Q: The target is armadillo repeat-containing protein 7 from Brachionus, and the binder is a nanobody, with residues in both numbered straight along the chain.
Target sequence: MFSTPGSLSKRTGKADLNRYAYLKELVQEYKSTNVSIEKKEQVLANLGNFAYDPINYEYFRRLNILDIFMENLLLFQENKNLNLKILHFSIAAICNLCLDPKNRDYLIKNNLANLIPNCLSIQPINENVEIVLNVLTIIVFLTENIEEGSNESVEETKCQILNFKNDRVNFKSLIYELSHSANKRISNLAFLILKNLNLT
Starting nanobody: QVQLQESGGGLVQAGGSLRLSCAVSGITDNSAILYWYRQAPGKQRELVAIILEGLPPKYADSAKGRFTISRDNTKNTVYLQMDNLKPEDTAVYYCNAFYNGQQYWGQGTQVTVSS

Here is the predicted structure of the unmutated complex.
Amino acid sequence: MFSTPGSLSKRTGKADLNRYAYLKELVQEYKSTNVSIEKKEQVLANLGNFAYDPINYEYFRRLNILDIFMENLLLFQENKNLNLKILHFSIAAICNLCLDPKNRDYLIKNNLANLIPNCLSIQPINENVEIVLNVLTIIVFLTENIEEGSNESVEETKCQILNFKNDRVNFKSLIYELSHSANKRISNLAFLILKNLNLT
Amino acid sequence: QVQLQESGGGLVQAGGSLRLSCAVSGITDNSAILYWYRQAPGKQRELVAIILEGLPPKYADSAKGRFTISRDNTKNTVYLQMDNLKPEDTAVYYCNAFYNGQQYWGQGTQVTVSS
């Protein structure tokens, strides 16, 4: 459930530990030189849980937490230290953070949105449905014109999405294939992306 | 055949609340992308909220913090809870589904917020 103003006030009034300080500790733990893969997974899951609550988005920006998730997508693109759990937690967190237009703008302005469709290179699709759904949903959030008058950011977004790092033709072909998926959640998202990108 | 029917509109004073409902028929799974749109007199139709099963909902800036979209899969119904209503929320509110490559629209329900 998305937080309402009353719900947000109730939650922010209860901390013995400063919310910012706690998130900062999680970031420091994640970045420590000897952190285990299991601990990284735990920290990412915890950070992702805070991403559900919009009250935390400003803290996330001050701590550059979105960069942590995006770095994991870059590592997947480069095939370095691939860990599907870390990728999954990162993409799910990014999906939540993309509810906030400031976070969407950050991705576009820093030319980072092209990392999102690259995650669709994951195989096999039918064993990675949740990752695929989150990726497609982020693309929908980035390409839907939900805000009145939003046009230049959307156009730059389309450019970054279509500039799929390894093969622009491959992105079109992959989305067309996904629009015919037996998984209706996937096919509906893929159809919508084709419509939003004017690729019919 | 996919059909959408909105209800719950009406006249309300500024600061008040309304809950809109959209009964969805003809969709046998939870895969549709569901929306609320609104259209004020003389203005273009604008997106209010999006919901997809299992994923967080997304809101237009004008709706954030005041409106809540939700879905009851047992009743095949989508809701829009509107709190702290303002006169500028006066509009016809439409439910929309994107499903199997097609968009389906309801007939709309009037919401009028008096000052």
Structures and outcomes alike come from a prediction model, and nothing here has been measured in an assay. The first round makes three replacements in CDR2 together: I50R, L52F and E53H. What's the verdict?

A: Unfavourable, with weaker predicted binding. In the starting design, L52 packs on the target's L189, E53 only grazes R185, and I50 has no lasting contact. With all three changed, the model no longer settles on a trustworthy placement, so no new contacts can be read. R50 and H53 bring in polar or charged groups and F52 adds bulk, but the round can't say which does the harm. The starting design remains the incumbent.

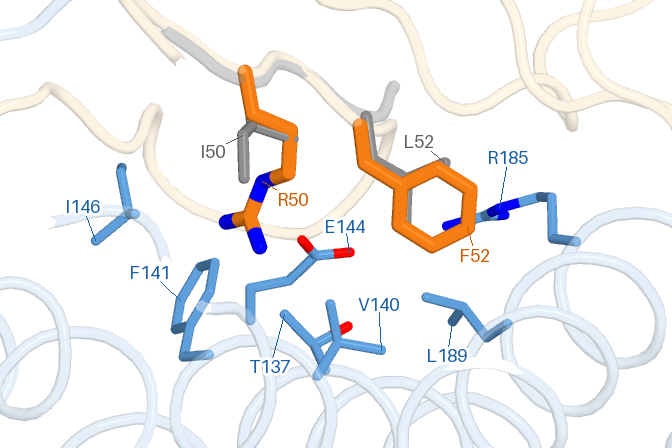
I50R and L52F laid onto the earlier design's pose, with the old side chains gray, the new ones orange and the target's residues, including F141, E144, R185 and L189, blue. Dashes in these pictures mark polar contacts in a single prediction; a bond that most other predictions lack is treated as absent in the text.

Q: The next round takes position 52 alone. Will L52Y let the binder engage the target more strongly?

A: No, less strongly, by the model's estimate. L52 rests against the target's L189, a greasy contact between two leucines. Y52 is larger and carries a polar hydroxyl, which probably suits that spot less well. The predicted pose is too uncertain to show where the ring would go. L52 stays.

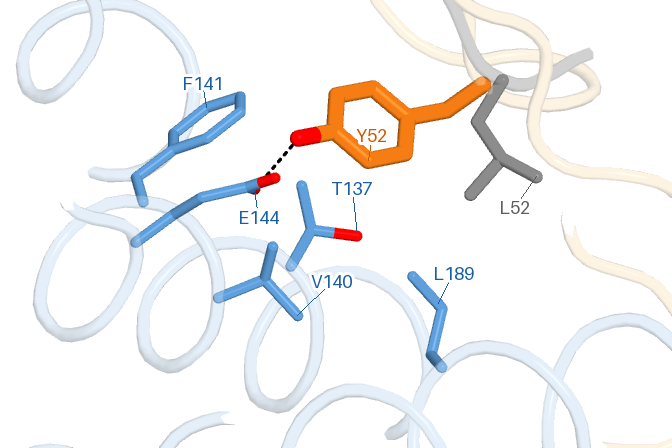
L52Y in CDR2, near the target's T137, V140, F141, E144 and L189.

Q: Now CDR1, with the single replacement S31R. Does it confer improved recognition of the target?

A: No, predicted recognition worsens. S31 sits against the target's K184 and R185 and hydrogen-bonds to N188 through both its backbone and its side chain. An arginine puts a positive charge beside two others, so repulsion is a likely reason for the loss. No reliable pose emerges for R31, and S31 is kept.

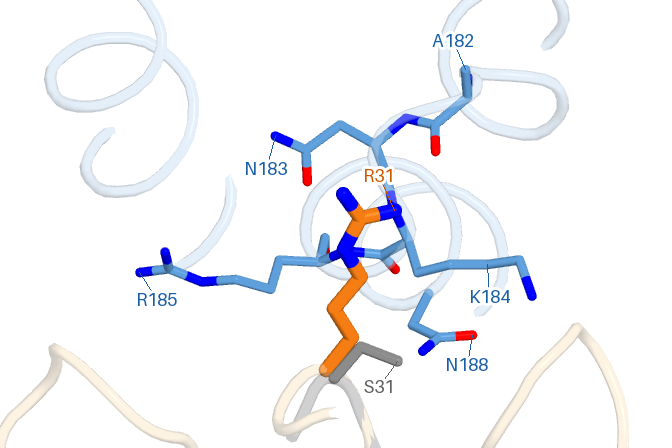
S31R laid onto the earlier design's pose, near the target's K184, R185 and N188.

Q: I'm tempted to drop L55R, in CDR2, from the panel. Would that mean missing a better binder?

A: Yes, keep it; it's predicted to bind far better. L55 only packs on the target's T137. R55 keeps that contact, forms a salt bridge with E130 and hydrogen-bonds to N134. It also lies near R185, a like charge, but the new polar contacts seem to outweigh that. Nearby, L52 now packs on F141 as well as L189. The design with R55 becomes the incumbent.

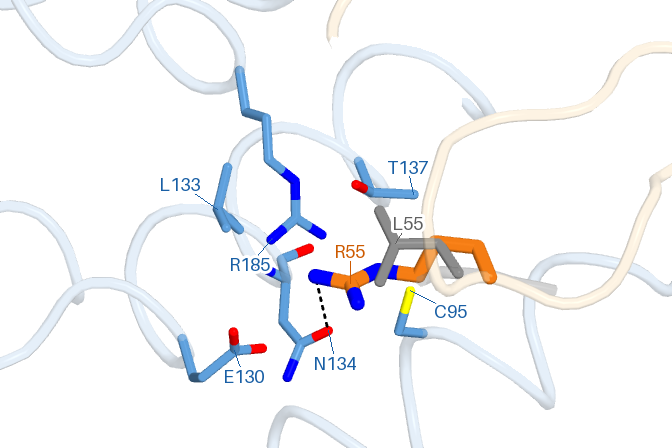
L55R in CDR2, with the target's E130, N134, T137 and R185.

Q: On that incumbent, would I50N likely compromise the hold of the binder on the target?

A: Yes, the predicted hold is badly compromised. I50, in CDR2, makes only slight contact with the target's E144, and the variant's pose can't be trusted. Asparagine trades a greasy side chain for a polar one, but so slight a contact doesn't explain so large a loss. I50 stays.

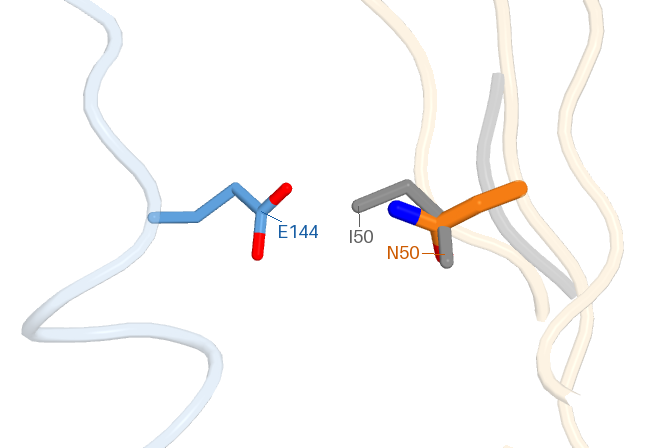
I50N laid onto the earlier design's pose, beside the target's E144.

Q: The next round combines D29I in CDR1, L52T in CDR2 and F98L in CDR3. What's the verdict?

A: Unfavourable, with much weaker predicted binding. Before the change, D29 lightly touches the target's K184, L52 packs on F141 and L189, and F98 packs on F191, L192 and K195. The trio gives up an acid near a lysine, some greasy surface at 52 and an aromatic ring at 98. Any of these could hurt, and with no dependable pose the blame can't be divided. The incumbent is unchanged.

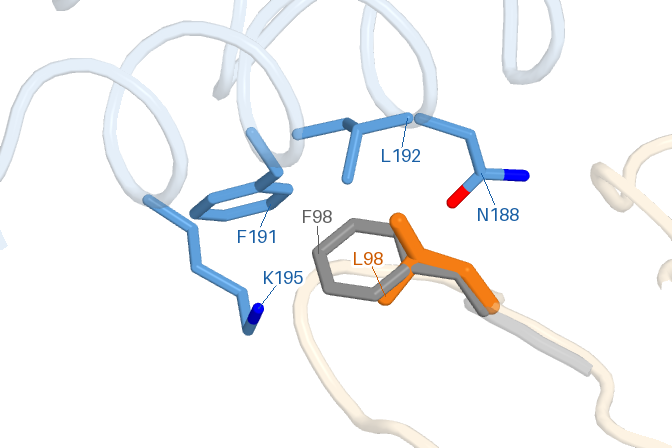
F98L laid onto the earlier design's pose, near the target's N188, F191, L192 and K195.

Q: Staying in CDR3, will N100V let the binder engage the target more strongly?

A: No, far less strongly, according to the prediction. N100 hydrogen-bonds to the target's N188 through its backbone, not its side chain. Valine still has a backbone, so the listed contact doesn't by itself explain the loss, and the variant's uncertain pose offers no further clue. N100 is retained.

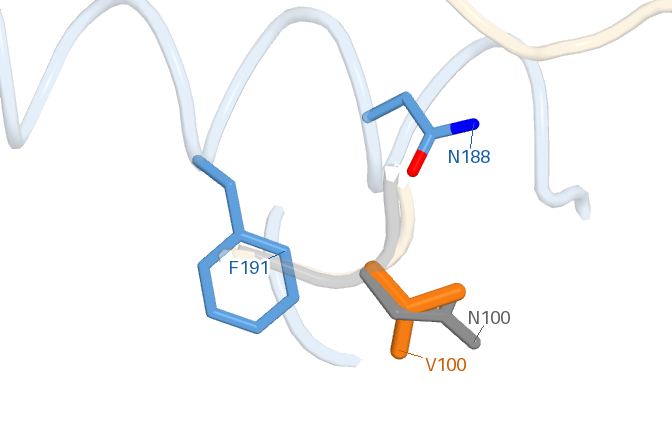
N100V in CDR3, near the target's N188 and F191.

Q: E53D shortens an acidic side chain in CDR2 by one carbon. Does it confer improved recognition of the target?

A: No, predicted recognition worsens. E53 hydrogen-bonds to the target's R185 through its backbone, whereas D53 forms a salt bridge with R185. Meanwhile, R55 loses its salt bridge with E130. One plausible reading is that the gain at 53 doesn't repay the loss at 55. E53 stays in the incumbent.

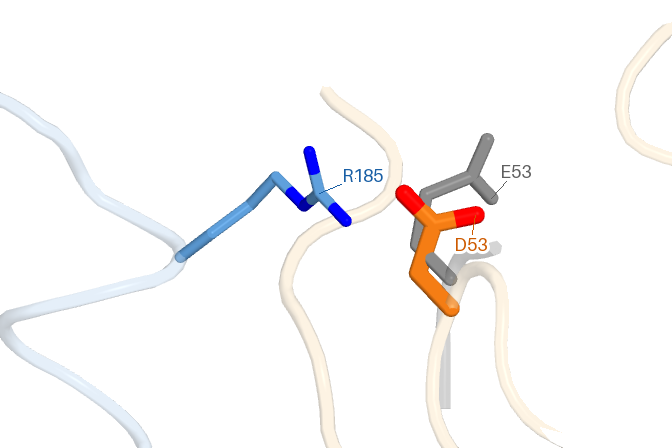
E53D in CDR2, facing the target's R185.

Q: I'm tempted to drop the combination of I33T, R55S and F98L from the panel. Would that mean missing a better binder?

A: No, drop it; predicted binding declines sharply. I33, in CDR1, packs on the target's N188, L189 and L192. R55 holds E130 and N134, and F98 covers F191, L192 and K195. The replacements shrink all three side chains and remove the charge at 55, so lost contact is a likely cause. No confident placement is available to show which matters most. All three original residues remain.

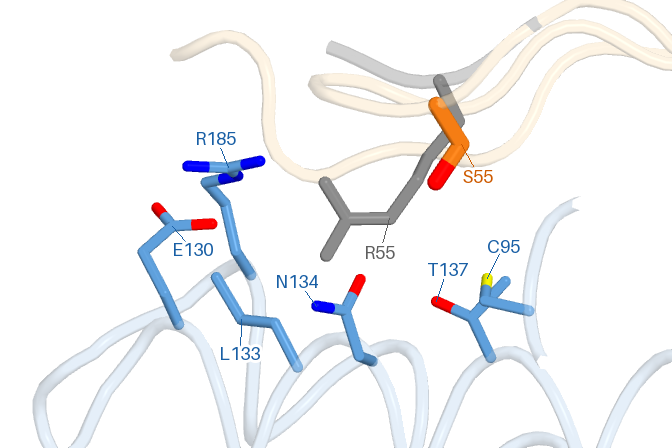
R55S laid onto the earlier design's pose, near the target's E130, N134, T137 and R185.

Q: A32T is a small replacement in CDR1. Would it likely compromise the hold of the binder on the target?

A: Yes, severely, in the model's view. A32 has only a glancing contact with the target's N188. Threonine is bulkier and polar, and there may be little room for it, but that is a guess, because the variant's pose is unreliable. A32 is kept.

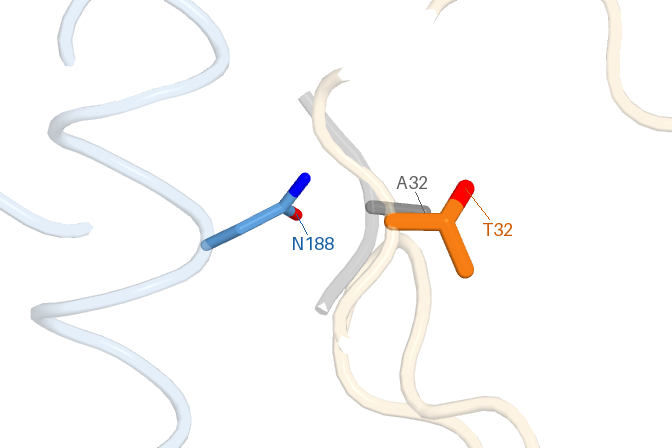
A32T in CDR1, near the target's N188.

Q: Back to position 55, this time alone. What's the verdict on R55I?

A: Unfavourable, with far weaker predicted binding. R55 has a salt bridge with the target's E130, a hydrogen bond to N134 and packing on T137. Isoleucine can pack, but it can form neither the salt bridge nor the side-chain hydrogen bond, which probably accounts for much of the loss. The model finds no firm pose for I55, so R55 stays.

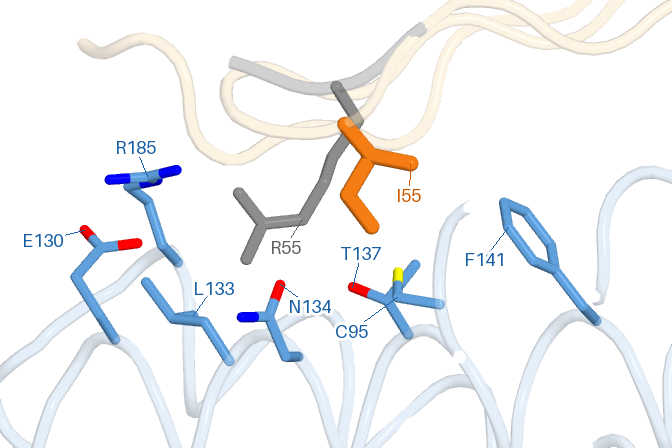
R55I laid onto the earlier design's pose, near the target's E130, N134, T137 and R185.

Q: The next round joins N30D in CDR1 with E53D and K58L in CDR2. Will they let the binder engage the target more strongly?

A: Yes, more strongly, the model predicts. D53 keeps the backbone hydrogen bond to the target's R185 and adds a salt bridge with it. L58 still packs on L99, F141 and I146, as K58 did, but no longer places a positive charge near R104. Neither N30 nor D30 shows a lasting contact. Relief of that repulsion may help, though the round doesn't separate the three. E53D lost when tried alone, so its company seems to matter. All three join R55 in the incumbent.

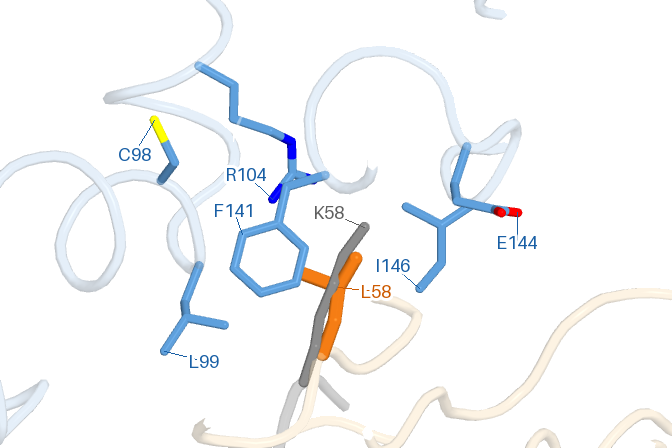
K58L in CDR2, near the target's L99, R104, F141 and I146.

Q: On this new incumbent, does I33D confer improved recognition of the target?

A: No, predicted recognition worsens greatly. I33 packs on the target's N188, L189 and L192. Aspartate puts a negative charge where two leucines offer greasy surface, a likely mismatch. With D33 the pose is no longer dependable, and I33 stays.

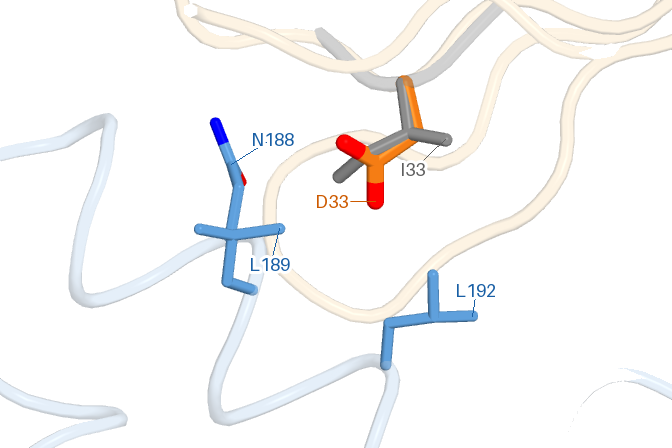
I33D laid onto the earlier design's pose, near the target's N188, L189 and L192.

Q: I'm tempted to drop a triple from the panel: I33N in CDR1, R55L in CDR2 and G101E in CDR3. Would that mean missing a better binder?

A: No, drop it; binding is predicted to fall steeply. I33 packs on the target's N188, L189 and L192. R55 hydrogen-bonds to N134 and packs on T137, and G101 just brushes N188 and F191. The set puts a polar group at 33, removes the charge at 55 and adds bulk and charge at 101. Their shares can't be separated, and the resulting pose is unclear. The incumbent holds.

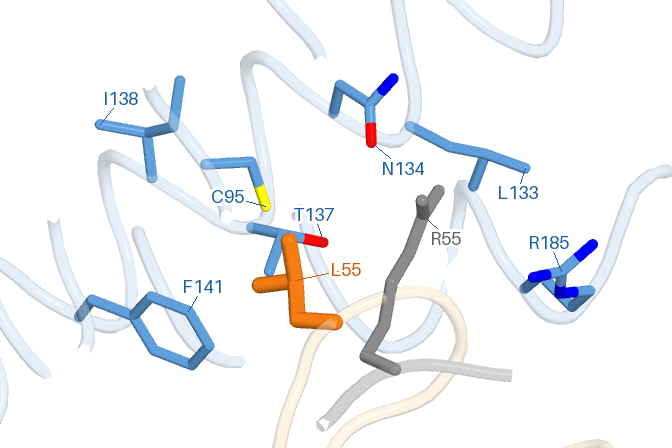
R55L laid onto the earlier design's pose, near the target's L133, N134, T137 and R185.

Q: D29R reverses a charge in CDR1. Would it likely compromise the hold of the binder on the target?

A: Yes, likely compromising it, by the model's reckoning. D29 forms a salt bridge with the target's K184, while R29 has no lasting contact, as expected when two positive charges meet. S31 also loses a hydrogen bond to N188, and Y99 loses one to K184. A new hydrogen bond from N100 to K184 doesn't appear to make up for this. D29 stays.

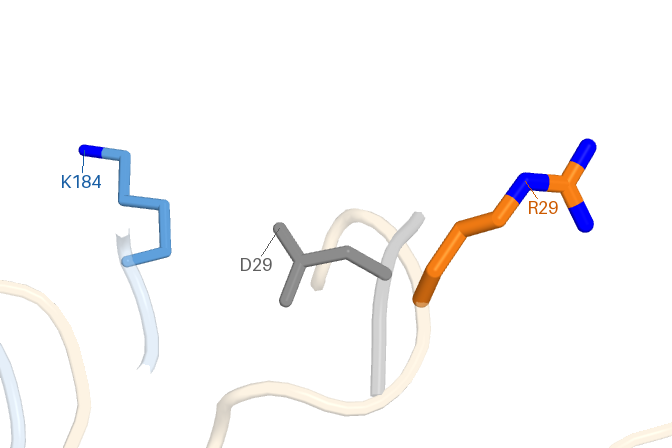
D29R in CDR1, beside the target's K184.

Q: Position 52 again, now with L52I. What's the verdict?

A: Favourable: predicted binding improves by a large margin. L52 packs on the target's F141 in the incumbent, while I52 packs on L189 instead. Both side chains are greasy and equal in size, differing only in where they branch. That shape may fit better, but one exchanged contact doesn't explain so large a gain. I52 is carried forward.

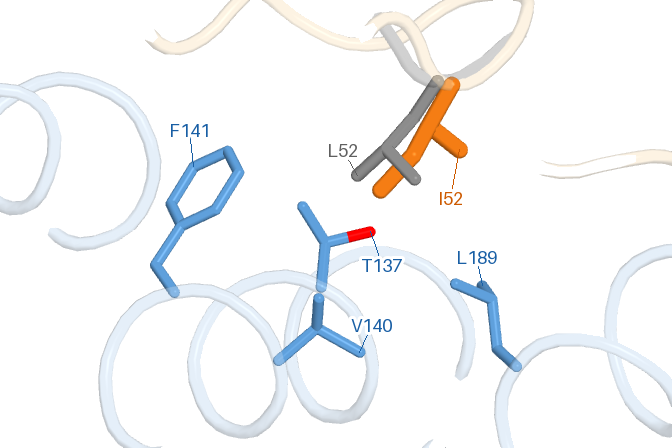
L52I in CDR2, near the target's T137, V140, F141 and L189.

Q: Which design stands at the end?

A: The one from this last round is the overall best, predicted to bind far better than the start. It carries N30D, L52I, E53D, L55R and K58L.
Final nanobody: QVQLQESGGGLVQAGGSLRLSCAVSGITDDSAILYWYRQAPGKQRELVAIIIDGRPPLYADSAKGRFTISRDNTKNTVYLQMDNLKPEDTAVYYCNAFYNGQQYWGQGTQVTVSS

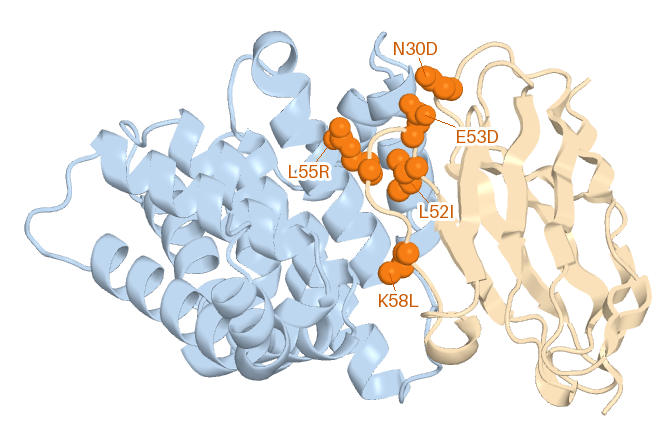
The whole final complex, with the target pale blue, the binder pale orange and the side chains that differ from the start shown as orange spheres.

Q: So what does this target want from a binder?

A: The predictions favor a greasy core ringed by matched charges. At 33, isoleucine sits against the target's L189 and L192; aspartate there fails badly, and the polar threonine and asparagine appear only in losing combinations. At 52, isoleucine does best, leucine is workable and tyrosine is worse. F98 covers F191 and L192, though its replacement by leucine was tried only alongside other changes.

Position 55 wants arginine, which can reach the target's E130 and N134. Leucine and isoleucine both fall far short when tested singly. Around K184 and R185, the binder does better with acids than with added positive charge: D29 pairs with K184, and in the final model D30 and D53 both pair with R185. S31 should stay small, since arginine there is predicted to weaken binding.

Some lessons are less certain. L58 suits the greasy patch of L99, F141 and I146 and avoids R104, but it arrived together with D30 and D53, and D53 alone was unfavourable in an earlier background. I50, A32 and N100 are best left alone, even though their contacts don't fully show why.